# Mutating an antibody Fv against a putative sterol carrier protein

The target, a putative sterol carrier protein from Flammeovirgaceae: MENVTVEEIMKSYQVRFLKDKAEGKTLCIQFDISGEGGKAFTLQIQNGTLETIEGLEGNADCVMSATAENYIQLETGVLNPVTAMFTGKVKASNMLKVTEFTSLFRGFVSVKNEGLI

The starting Fv: VH: QVQLVQSGAEVKETGESLNISCKVSGNSSTDAFNSWVRQMPGNGLEWMGRIDPKDDHINYRPSFQGHVTISADKSTSTAYLQWRSLKASDTAMYYCARLDAYSDVFKGDFLYTMIWGQGTMVTVSS VL: EIVMTQSPLTLPVTPGAPASISCRSSQSSKDENQNMFLDWYLQKPGQSPQLLIYLVSNRHSGVPDRFSGSGSGTDFTLKISRVEAEDVGVYYCMQTGPIQDFGQGTRLEIK

A model of the two together, with the target as the first chain:
């Protein structure tokens, strides 16, 4: 998986969103992606809808922090998520919310291989 | 299936050195973390430290820093716990534990498991 | 340094009755809770510990659904809806991640 950007991953969440699993849920995840190619953005989930917001907005349930390189490696399957968390290459302020978040989305690689993004 | 097999029980005297081992058998992941856990007689579990798979970085509980050495040999899939000079208070059961994780997070689940060795009893007499 | 405190330390239970074990982390600051995994282990008499619950609420493979975990922030709970004789042993919570530590253990006994 080459030439993947943070922007591409950020935009992919709308296609990856599992609306039915998000019914009745409220979740705000902020992404503070640093370094070259990095970007700050917010995913706001409200009762089966997803909004992507530029910047770190709202009252976050969890803040995810990583360099652009580490974030891309995580999302493309190069970096094991447990290794990323244990070594601090990806930081999450609330691991329970990370688990909830991941259950509401399809994987980036899966939807890219299907040609949906 | 993955199993952890620890070296046999040890009876030692204060001041002696000791090296105990934990060998991974079966299909082994290169990303797995190895931890050592102490259980003194009649007491609970104490995390001693962990060795990271990628760079051999070692995180010690501060009370064990300098008293024990954690290491691994990737060519033999074996982790080690070593003392240069045993104390009577080192009398305990020692477990190795291995955390393996799947990259299945992209399907919406964090999946991991913790596999434990059978334990190595170390008895240190003064 | 994080201290994990379990309550109670000894839990006698009538067979078939529910049981509840609490685990509290001494630290609640945002930085100290970063990348925190909270797991539960059971050590049966004469055996190695075994994983029951990982990431607060996920049952490990083969663990009966009478076991459940919950919690947030610094306060976590393991529940057994109906205790069986095979559930006897010492239960440990563990904080896993960049910082690791076990609780003192809760000895579950059939009375």
């Amino acid at each position: 998986m080459e030439n993947v950007t943070v922007e591409e991953i950020m935009k992919s969440y709308q296609v990856r969103f599992l609306k039915d699993k998000a019914e009745g849920k409220t979740l705000c995840i902020q992404f503070d992606i640093s370094g070259e190619g990095g970007k700050a953005f917010t995913l706001q989930i409200q009762n089966g809808t997803l909004e992507t917001i530029e910047g770190l907005e709202g009252n976050a349930d969890c803040v995810m922090s990583a360099t652009a390189e580490n974030y891309i490696q995580l999302e493309t399957g190069v970096l094991n998520p447990v290794t990323a968390m244990f070594t601090g290459k990806v930081k999450a302020s609330n691991m329970l919310k990370v688990t909830e978040f991941t259950s509401l989305f399809r994987g980036f690689v899966s939807v890219k291989n299907e040609g949906l993004i | 299936q993955v199993q952890l097999v620890q070296s046999g029980a040890e009876v030692k005297e204060t001041g002696e050195s000791l090296n105990i081992s934990c060998k991974v058998s079966g299909n082994s992941s290169t990303d797995a973390f190895n931890s050592w856990v102490r259980q003194m007689p009649g007491n609970g579990l104490e995390w001693m430290g962990r060795i990271d798979p990628k760079d051999d970085h070692i995180n010690y509980r501060p009370s064990f820093q300098g008293h024990v050495t954690i290491s691994a040999d990737k060519s033999t899939s074996t982790a080690y716990l070593q003392w240069r000079s045993l104390k009577a208070s080192d009398t305990a059961m020692y477990y190795c534990a291995r955390l393996d994780a799947y990259s299945d997070v992209f399907k919406g689940d964090f999946l991991y498991t913790m596999i434990w060795g059978q334990g190595t009893m170390v008895t240190v007499s003064s | 340094e994080i201290v994990m405190t379990q309550s109670p330390l000894t839990l006698p239970v009538t067979p078939g009755a529910p049981a509840s074990i609490s685990c509290r982390s001494s630290q609640s600051s945002k930085d100290e809770n970063q990348n925190m995994f909270l797991d539960w282990y059971l050590q049966k008499p004469g055996q190695s510990p075994q994983l029951l619950i990982y990431l607060v609420s996920n049952r490990h493979s083969g663990v009966p659904d009478r076991f459940s975990g919950s919690g947030s922030g610094t306060d976590f709970t393991l529940k057994i809806s109906r205790v069986e004789a095979e559930d006897v042993g010492v239960y440990y919570c563990m904080q896993t991640g960049p910082i690791q530590d076990f609780g003192q253990g809760t000895r579950l006994e059939i009375k």

Heavy- and light-chain residues carry the prefixes H: and L:, target residues have none, and numbering is sequential along each chain.

The site centres on the target's helical Pro81, Val82, Thr83, Met85 and Phe86. H:Phe33, H:Arg50, H:Leu99, L:Thr96 and L:Pro98 surround Phe86, CDR-H3 reaches across to Val98 and Gly107, and CDR-L1 meets the Val90–Ala92 loop. All structures and binding changes come from a computational model's assessment of each interface, not from measurement.

## H:S103F + L:N35V + L:L55F

This variant is predicted to bind far more weakly than the starting design. L:Asn35 hydrogen-bonds to the backbone of Met85, Val90 and Ala92, which a valine side chain cannot do. The phenylalanines add bulk at light contacts, H:103 near Pro81 and L:55 near Met95. No reliable pose emerges, so the cause is uncertain.

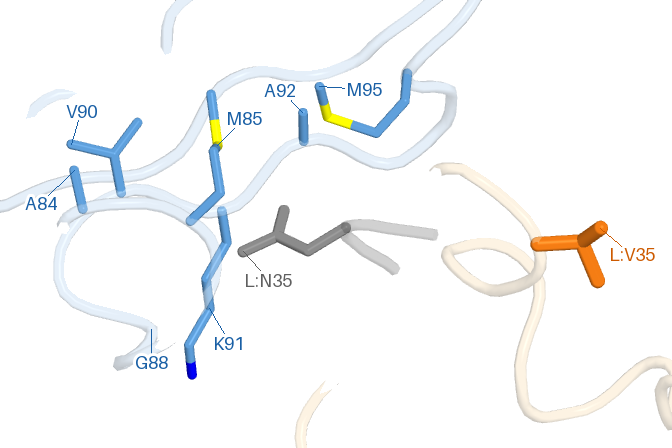
L:N35V overlaid on the earlier pose near Met85, Val90 and Ala92, with the old side chain gray, the new one orange and target residues blue. Here and below, any dashes link polar atoms that lie close in one sampled model; the text follows the consensus of the predictions, so the two can differ.

## H:A101Y + H:S103K

Predicted affinity is about the same with this CDR-H3 pair, and the starting design stays. H:Ala101 contacts Val82 and makes a backbone hydrogen bond to Asn80, whereas tyrosine lies against Asn80 and Pro81. Lysine loses the serine's faint contacts, and L:Phe37 leaves Val82. The new packing may offset these losses.

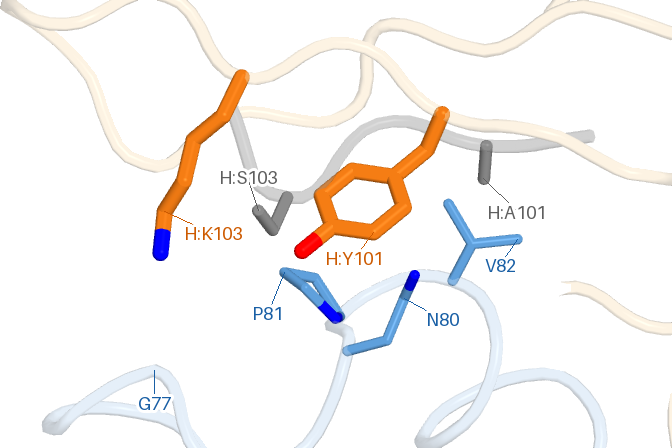
H:A101Y + H:S103K beside Asn80, Pro81 and Val82.

## L:N33G + L:N35L

These CDR-L1 mutations are expected to reduce affinity sharply. Leucine, like valine, lacks the amide that lets L:Asn35 bond to the target loop. Glycine removes a side chain that grazes Ala92 and Ser93 and may loosen the CDR. The complex cannot be modelled confidently, but the lost amide is a plausible cause shared with the first variant.

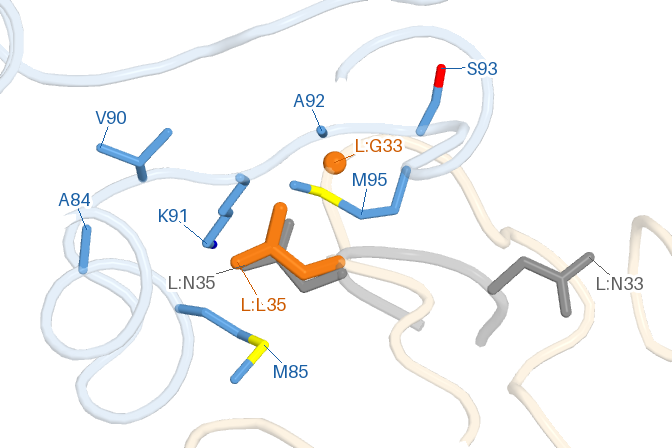
L:N33G + L:N35L with Met85 and the Val90–Ser93 loop.

## H:G108T + H:F110L

This CDR-H3 pair is predicted to strengthen binding greatly and gives the best design so far. H:Phe110 contacts Pro81, Met95 and Val98; leucine exchanges Met95 for Val82 and Met85, suggesting that a smaller aliphatic group fits this hydrophobic patch better. H:Thr108, like the glycine, only skims the target but may restrain the loop. Asn80 also gains a contact with H:Asp31 and a hydrogen bond to the H:Tyr102 backbone. Neither mutation is tested alone, and both are carried forward.

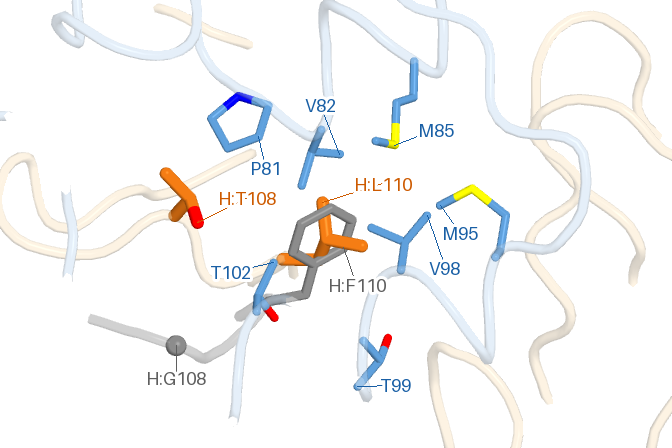
H:G108T + H:F110L among Pro81, Val82, Met85, Val98 and Thr102.

## H:A101P + H:Y102P + L:K30L

A much weaker binder than the new best design is expected, with no dependable pose. H:Ala101 rests on Val82, and the H:Tyr102 backbone bonds to Asn80. Consecutive prolines remove backbone NH groups and may distort this stretch. L:Lys30 has no stable contact to lose.

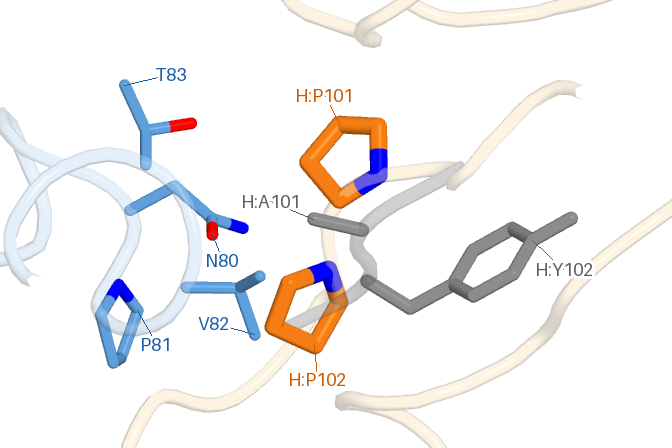
H:A101P + H:Y102P alongside Asn80–Thr83.

## H:L99Y + H:F106H + H:T108V

Predicted affinity is far lower for this variant. H:Phe106 pairs its backbone with Gly107 and contacts Val109 and Ser110, while the more polar histidine only brushes Leu18, Phe105 and Arg106. H:Leu110 also loses Val82. These losses apparently outweigh the new contacts of H:Tyr99 with Phe86 and H:Val108 with Thr102.

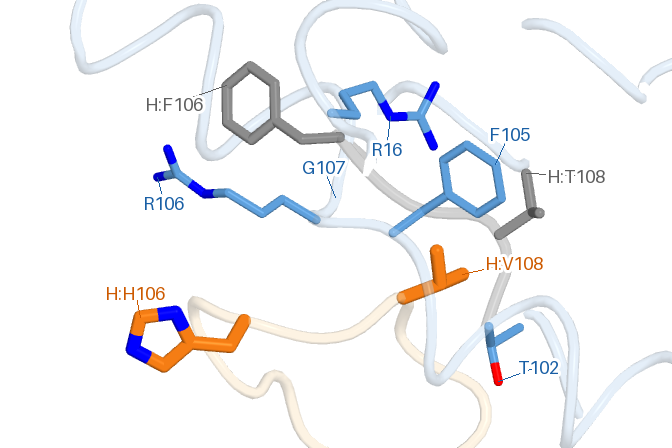
H:F106H + H:T108V near Thr102 and Phe105–Gly107, with the old binder overlaid on the new pose.

## H:D31Y + H:S103P + L:L55V

Together these mutations are predicted to be very harmful. Tyrosine keeps the aspartate's Asn80 contact and adds Thr83, proline grazes Asn80 as serine does, and L:Val55 meets Met95 more closely than leucine. The contacts do not explain the decline.

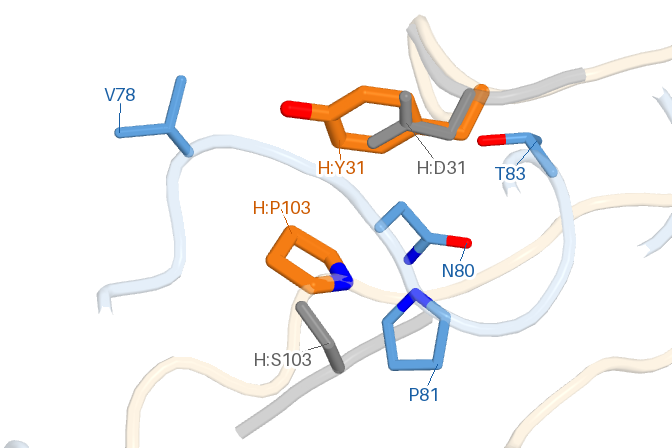
H:D31Y + H:S103P near Asn80, Pro81 and Thr83.

## H:T108P + L:M36L + L:L55H

This combination is predicted to weaken binding greatly. All three original residues touch the target only lightly, H:Thr108 near Thr102 and the other two near Met95. Altered loop shape or a polar histidine beside Met95 and Leu96 could be responsible, but the pose is too uncertain to tell.

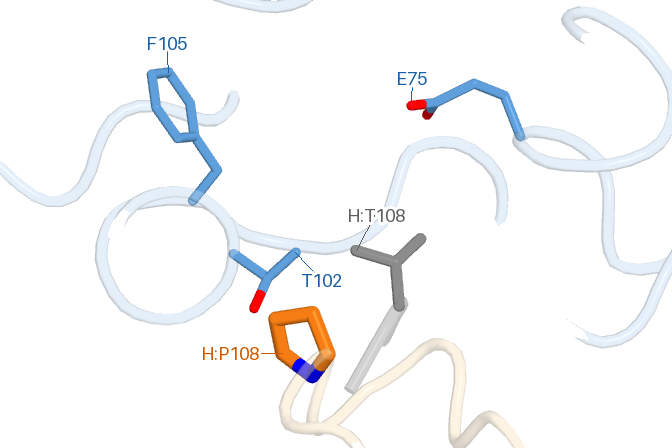
H:T108P with Glu75, Thr102 and Phe105.

## H:F33L + H:V105T + L:K30R

These mutations are predicted to be harmless but bring no clear gain and are not kept. H:Leu33 preserves the phenylalanine's contacts with Thr83, Phe86 and Thr87, so a ring seems dispensable there. H:Thr105 loses a faint Val109 contact, and L:30 remains unengaged. New interactions elsewhere include an H:Asp55–Lys89 salt bridge and a hydrogen bond from H:Arg50 to the Phe86 backbone.

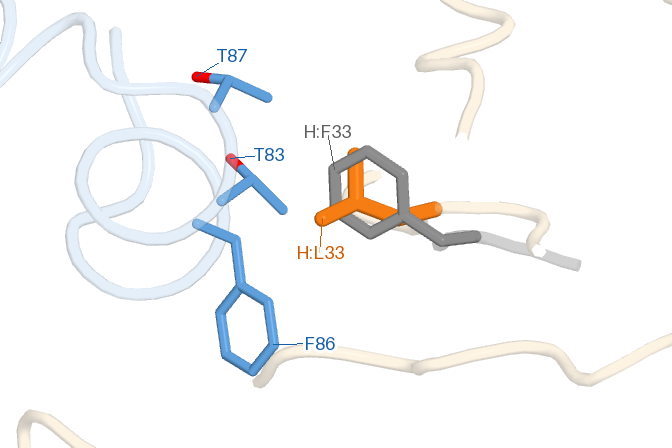
H:F33L beside Thr83, Phe86 and Thr87.

## H:L99I + H:V105A + H:D109N

This CDR-H3 variant is expected to be a weaker binder. Isoleucine meets Phe86, where leucine only grazes Val82. However, H:105 loses its light contact with Val109, and H:109 those with Pro81 and Thr102. Such small shifts identify no clear cause.

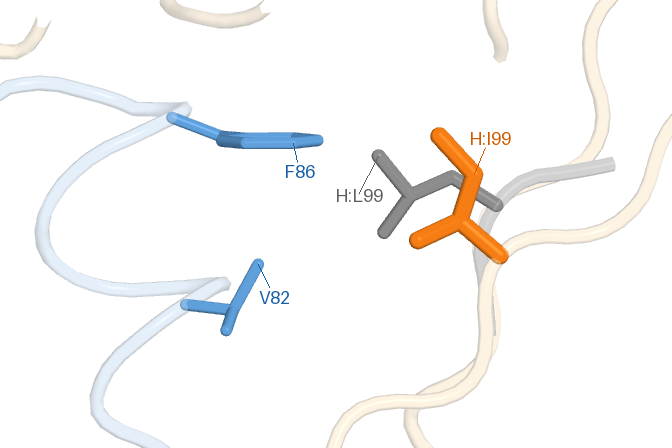
H:L99I with Val82 and Phe86.

## H:D31Q + H:K107P + L:P98L

This set is expected to enhance affinity greatly and becomes the best design so far. H:Lys107 scarcely reaches Gly107, whereas proline nestles against Thr102, Phe105, Arg106 and Gly107, perhaps also steadying CDR-H3. H:Gln31 trades the aspartate's Asn80 contact for a hydrogen bond to Thr83, and L:Leu98 extends the proline's loose contacts to Thr87, Gly88 and Lys91.

Elsewhere, H:Arg50 bonds to the Phe86 backbone, H:Ser103 meets Pro81 and H:Phe106 reaches Leu74, while the H:Tyr102–Asn80 bond and L:Phe37–Val82 contact disappear. The three mutations share the credit and are all carried forward.

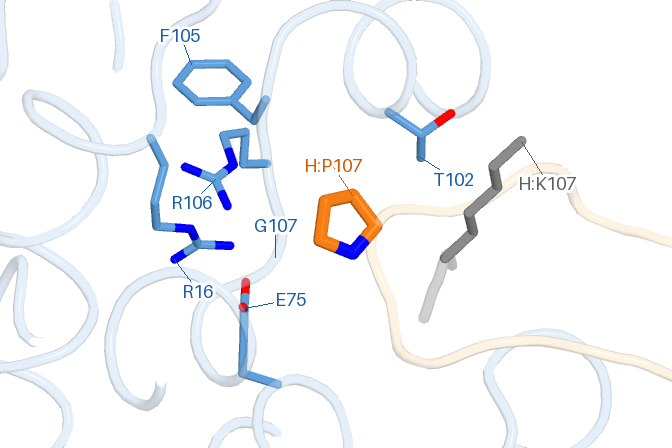
H:K107P near Thr102 and Phe105–Gly107, with the old binder overlaid on the new pose.

## H:R50S + H:V105A

Against the updated design, this pair's predicted affinity is much lower. Serine appears too short to replace the arginine's bond to Phe86, and alanine only skims Gly77, where valine sits closely. H:Phe33 loses Thr83, and H:Pro107 exchanges Arg106 and Gly107 for Phe101, suggesting a wider disturbance.

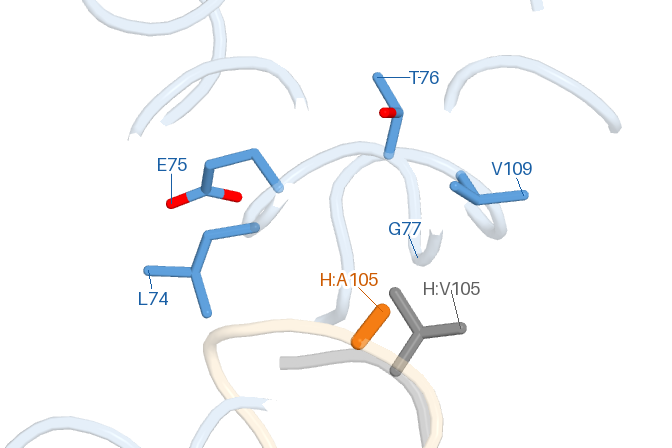
H:V105A beside Leu74–Gly77.

## H:Q31W + H:V105I

These larger side chains are predicted to weaken binding substantially. Tryptophan covers Asn80 and Thr83 but gives up the glutamine's hydrogen bond, and isoleucine loses the valine's Gly77 contact. Extra bulk apparently does not compensate.

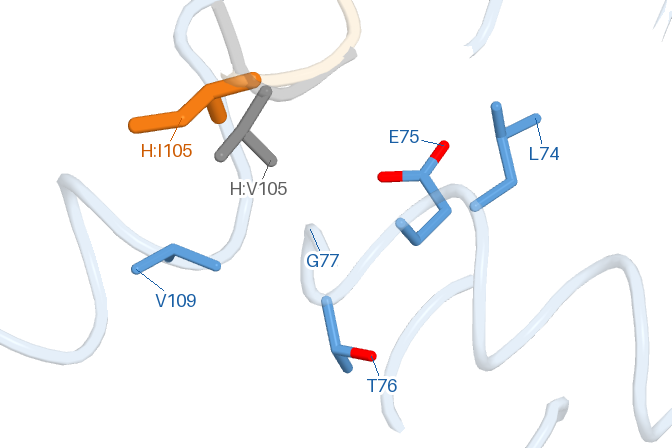
H:V105I with Leu74–Gly77 and Val109.

## H:S103A + H:Y112P + L:L98M

A far weaker binder is expected, and its placement is unreliable. H:Ser103 and H:Tyr112 contact Pro81 and Val82 respectively, while L:Leu98 lies loosely near Phe86. Losing the serine hydroxyl or replacing the tyrosine ring with proline may unsettle CDR-H3, though the methionine could also contribute.

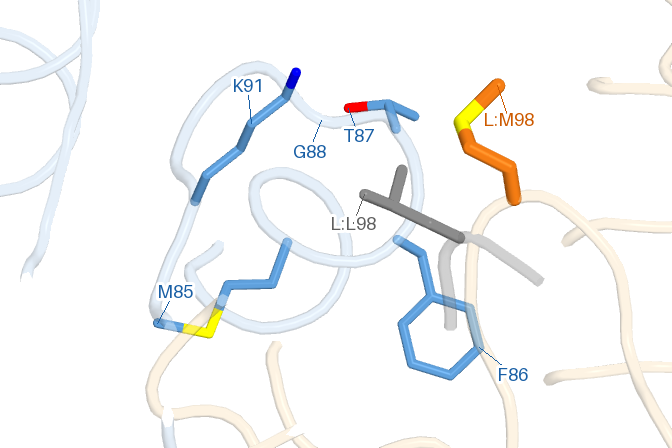
L:L98M overlaid on the earlier pose near Met85–Gly88 and Lys91.

## H:Y102F + L:F37L

The pair is predicted to be very harmful and yields no trustworthy pose. H:Tyr102 only brushes Asn80, whereas L:Phe37 spans Met85, Phe86 and Met95. Aromatic rings pack well against methionine and other rings, so leucine may underfill this patch, although the lost tyrosine hydroxyl could also matter.

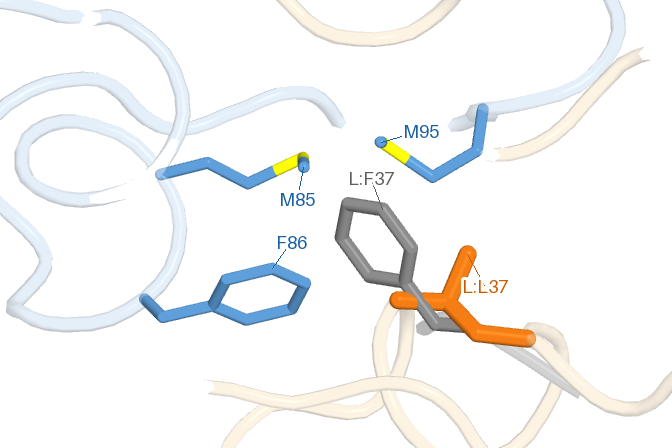
L:F37L among Met85, Phe86 and Met95.

## L:K30Y + L:G97T

These mutations are expected to reduce affinity greatly. Lysine only grazes Ser93, while tyrosine rests against it and hydrogen-bonds to Asn94; L:97 stays marginal at Phe86. L:Ser29 gains a bond to Ser93, and L:Asn35 reaches Met95. However, L:Gln34 loses Lys91 and L:Asn35 loses its backbone pairing with Ala92, suggesting that the original CDR-L1 arrangement matters more than the added contacts.

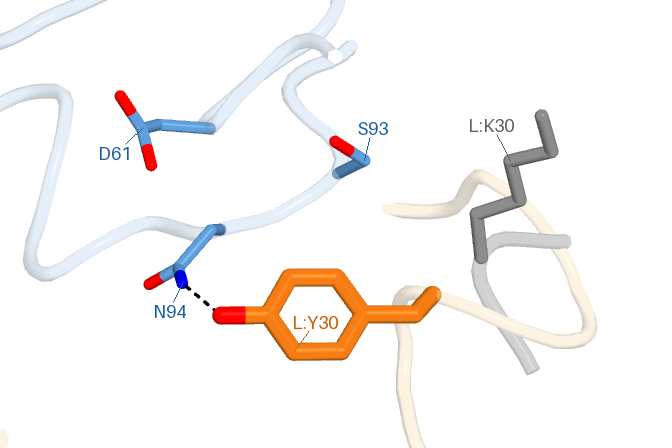
L:K30Y near Asp61, Ser93 and Asn94.

## The final design

The best design overall carries H:D31Q + H:K107P + H:G108T + H:F110L + L:P98L. Its interface is modelled confidently, and its predicted affinity is far higher than that of the starting design.

Final sequence: VH: QVQLVQSGAEVKETGESLNISCKVSGNSSTQAFNSWVRQMPGNGLEWMGRIDPKDDHINYRPSFQGHVTISADKSTSTAYLQWRSLKASDTAMYYCARLDAYSDVFPTDLLYTMIWGQGTMVTVSS VL: EIVMTQSPLTLPVTPGAPASISCRSSQSSKDENQNMFLDWYLQKPGQSPQLLIYLVSNRHSGVPDRFSGSGSGTDFTLKISRVEAEDVGVYYCMQTGLIQDFGQGTRLEIK

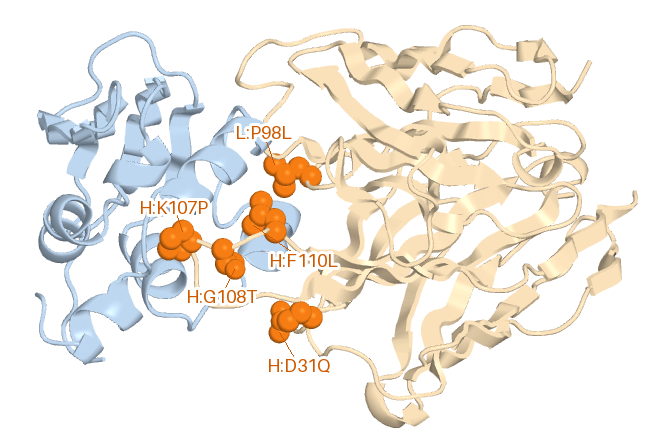
The final complex, with the target pale blue, the binder pale orange and mutated side chains as orange spheres.

## What the target wants from a binder

The predictions favor hydrophobic coverage of the target's helices: aliphatic H:Leu110 on Pro81 and Val82, aromatic H:Phe106 among Leu74, Val98 and Phe101, H:Tyr112 on Val82, and L:Phe37 across Met85, Phe86 and Met95. Compact H:Pro107 lies against Thr102 and Phe105–Gly107, with threonine following it. At H:33, either phenylalanine or leucine appears to serve.

They also favor polar side chains able to reach specific partners: L:Asn35 to the backbone of Met85, Val90 and Ala92, H:Arg50 to the Phe86 backbone, and H:Gln31 to Thr83.

They disfavor variants with aliphatic residues at L:35, a short side chain at H:50, large aromatics at H:31, or prolines at H:101–103, H:108 or H:112. Because the mutations come in groups, these position-level preferences are inferences, and added contacts alone do not reliably raise predicted affinity.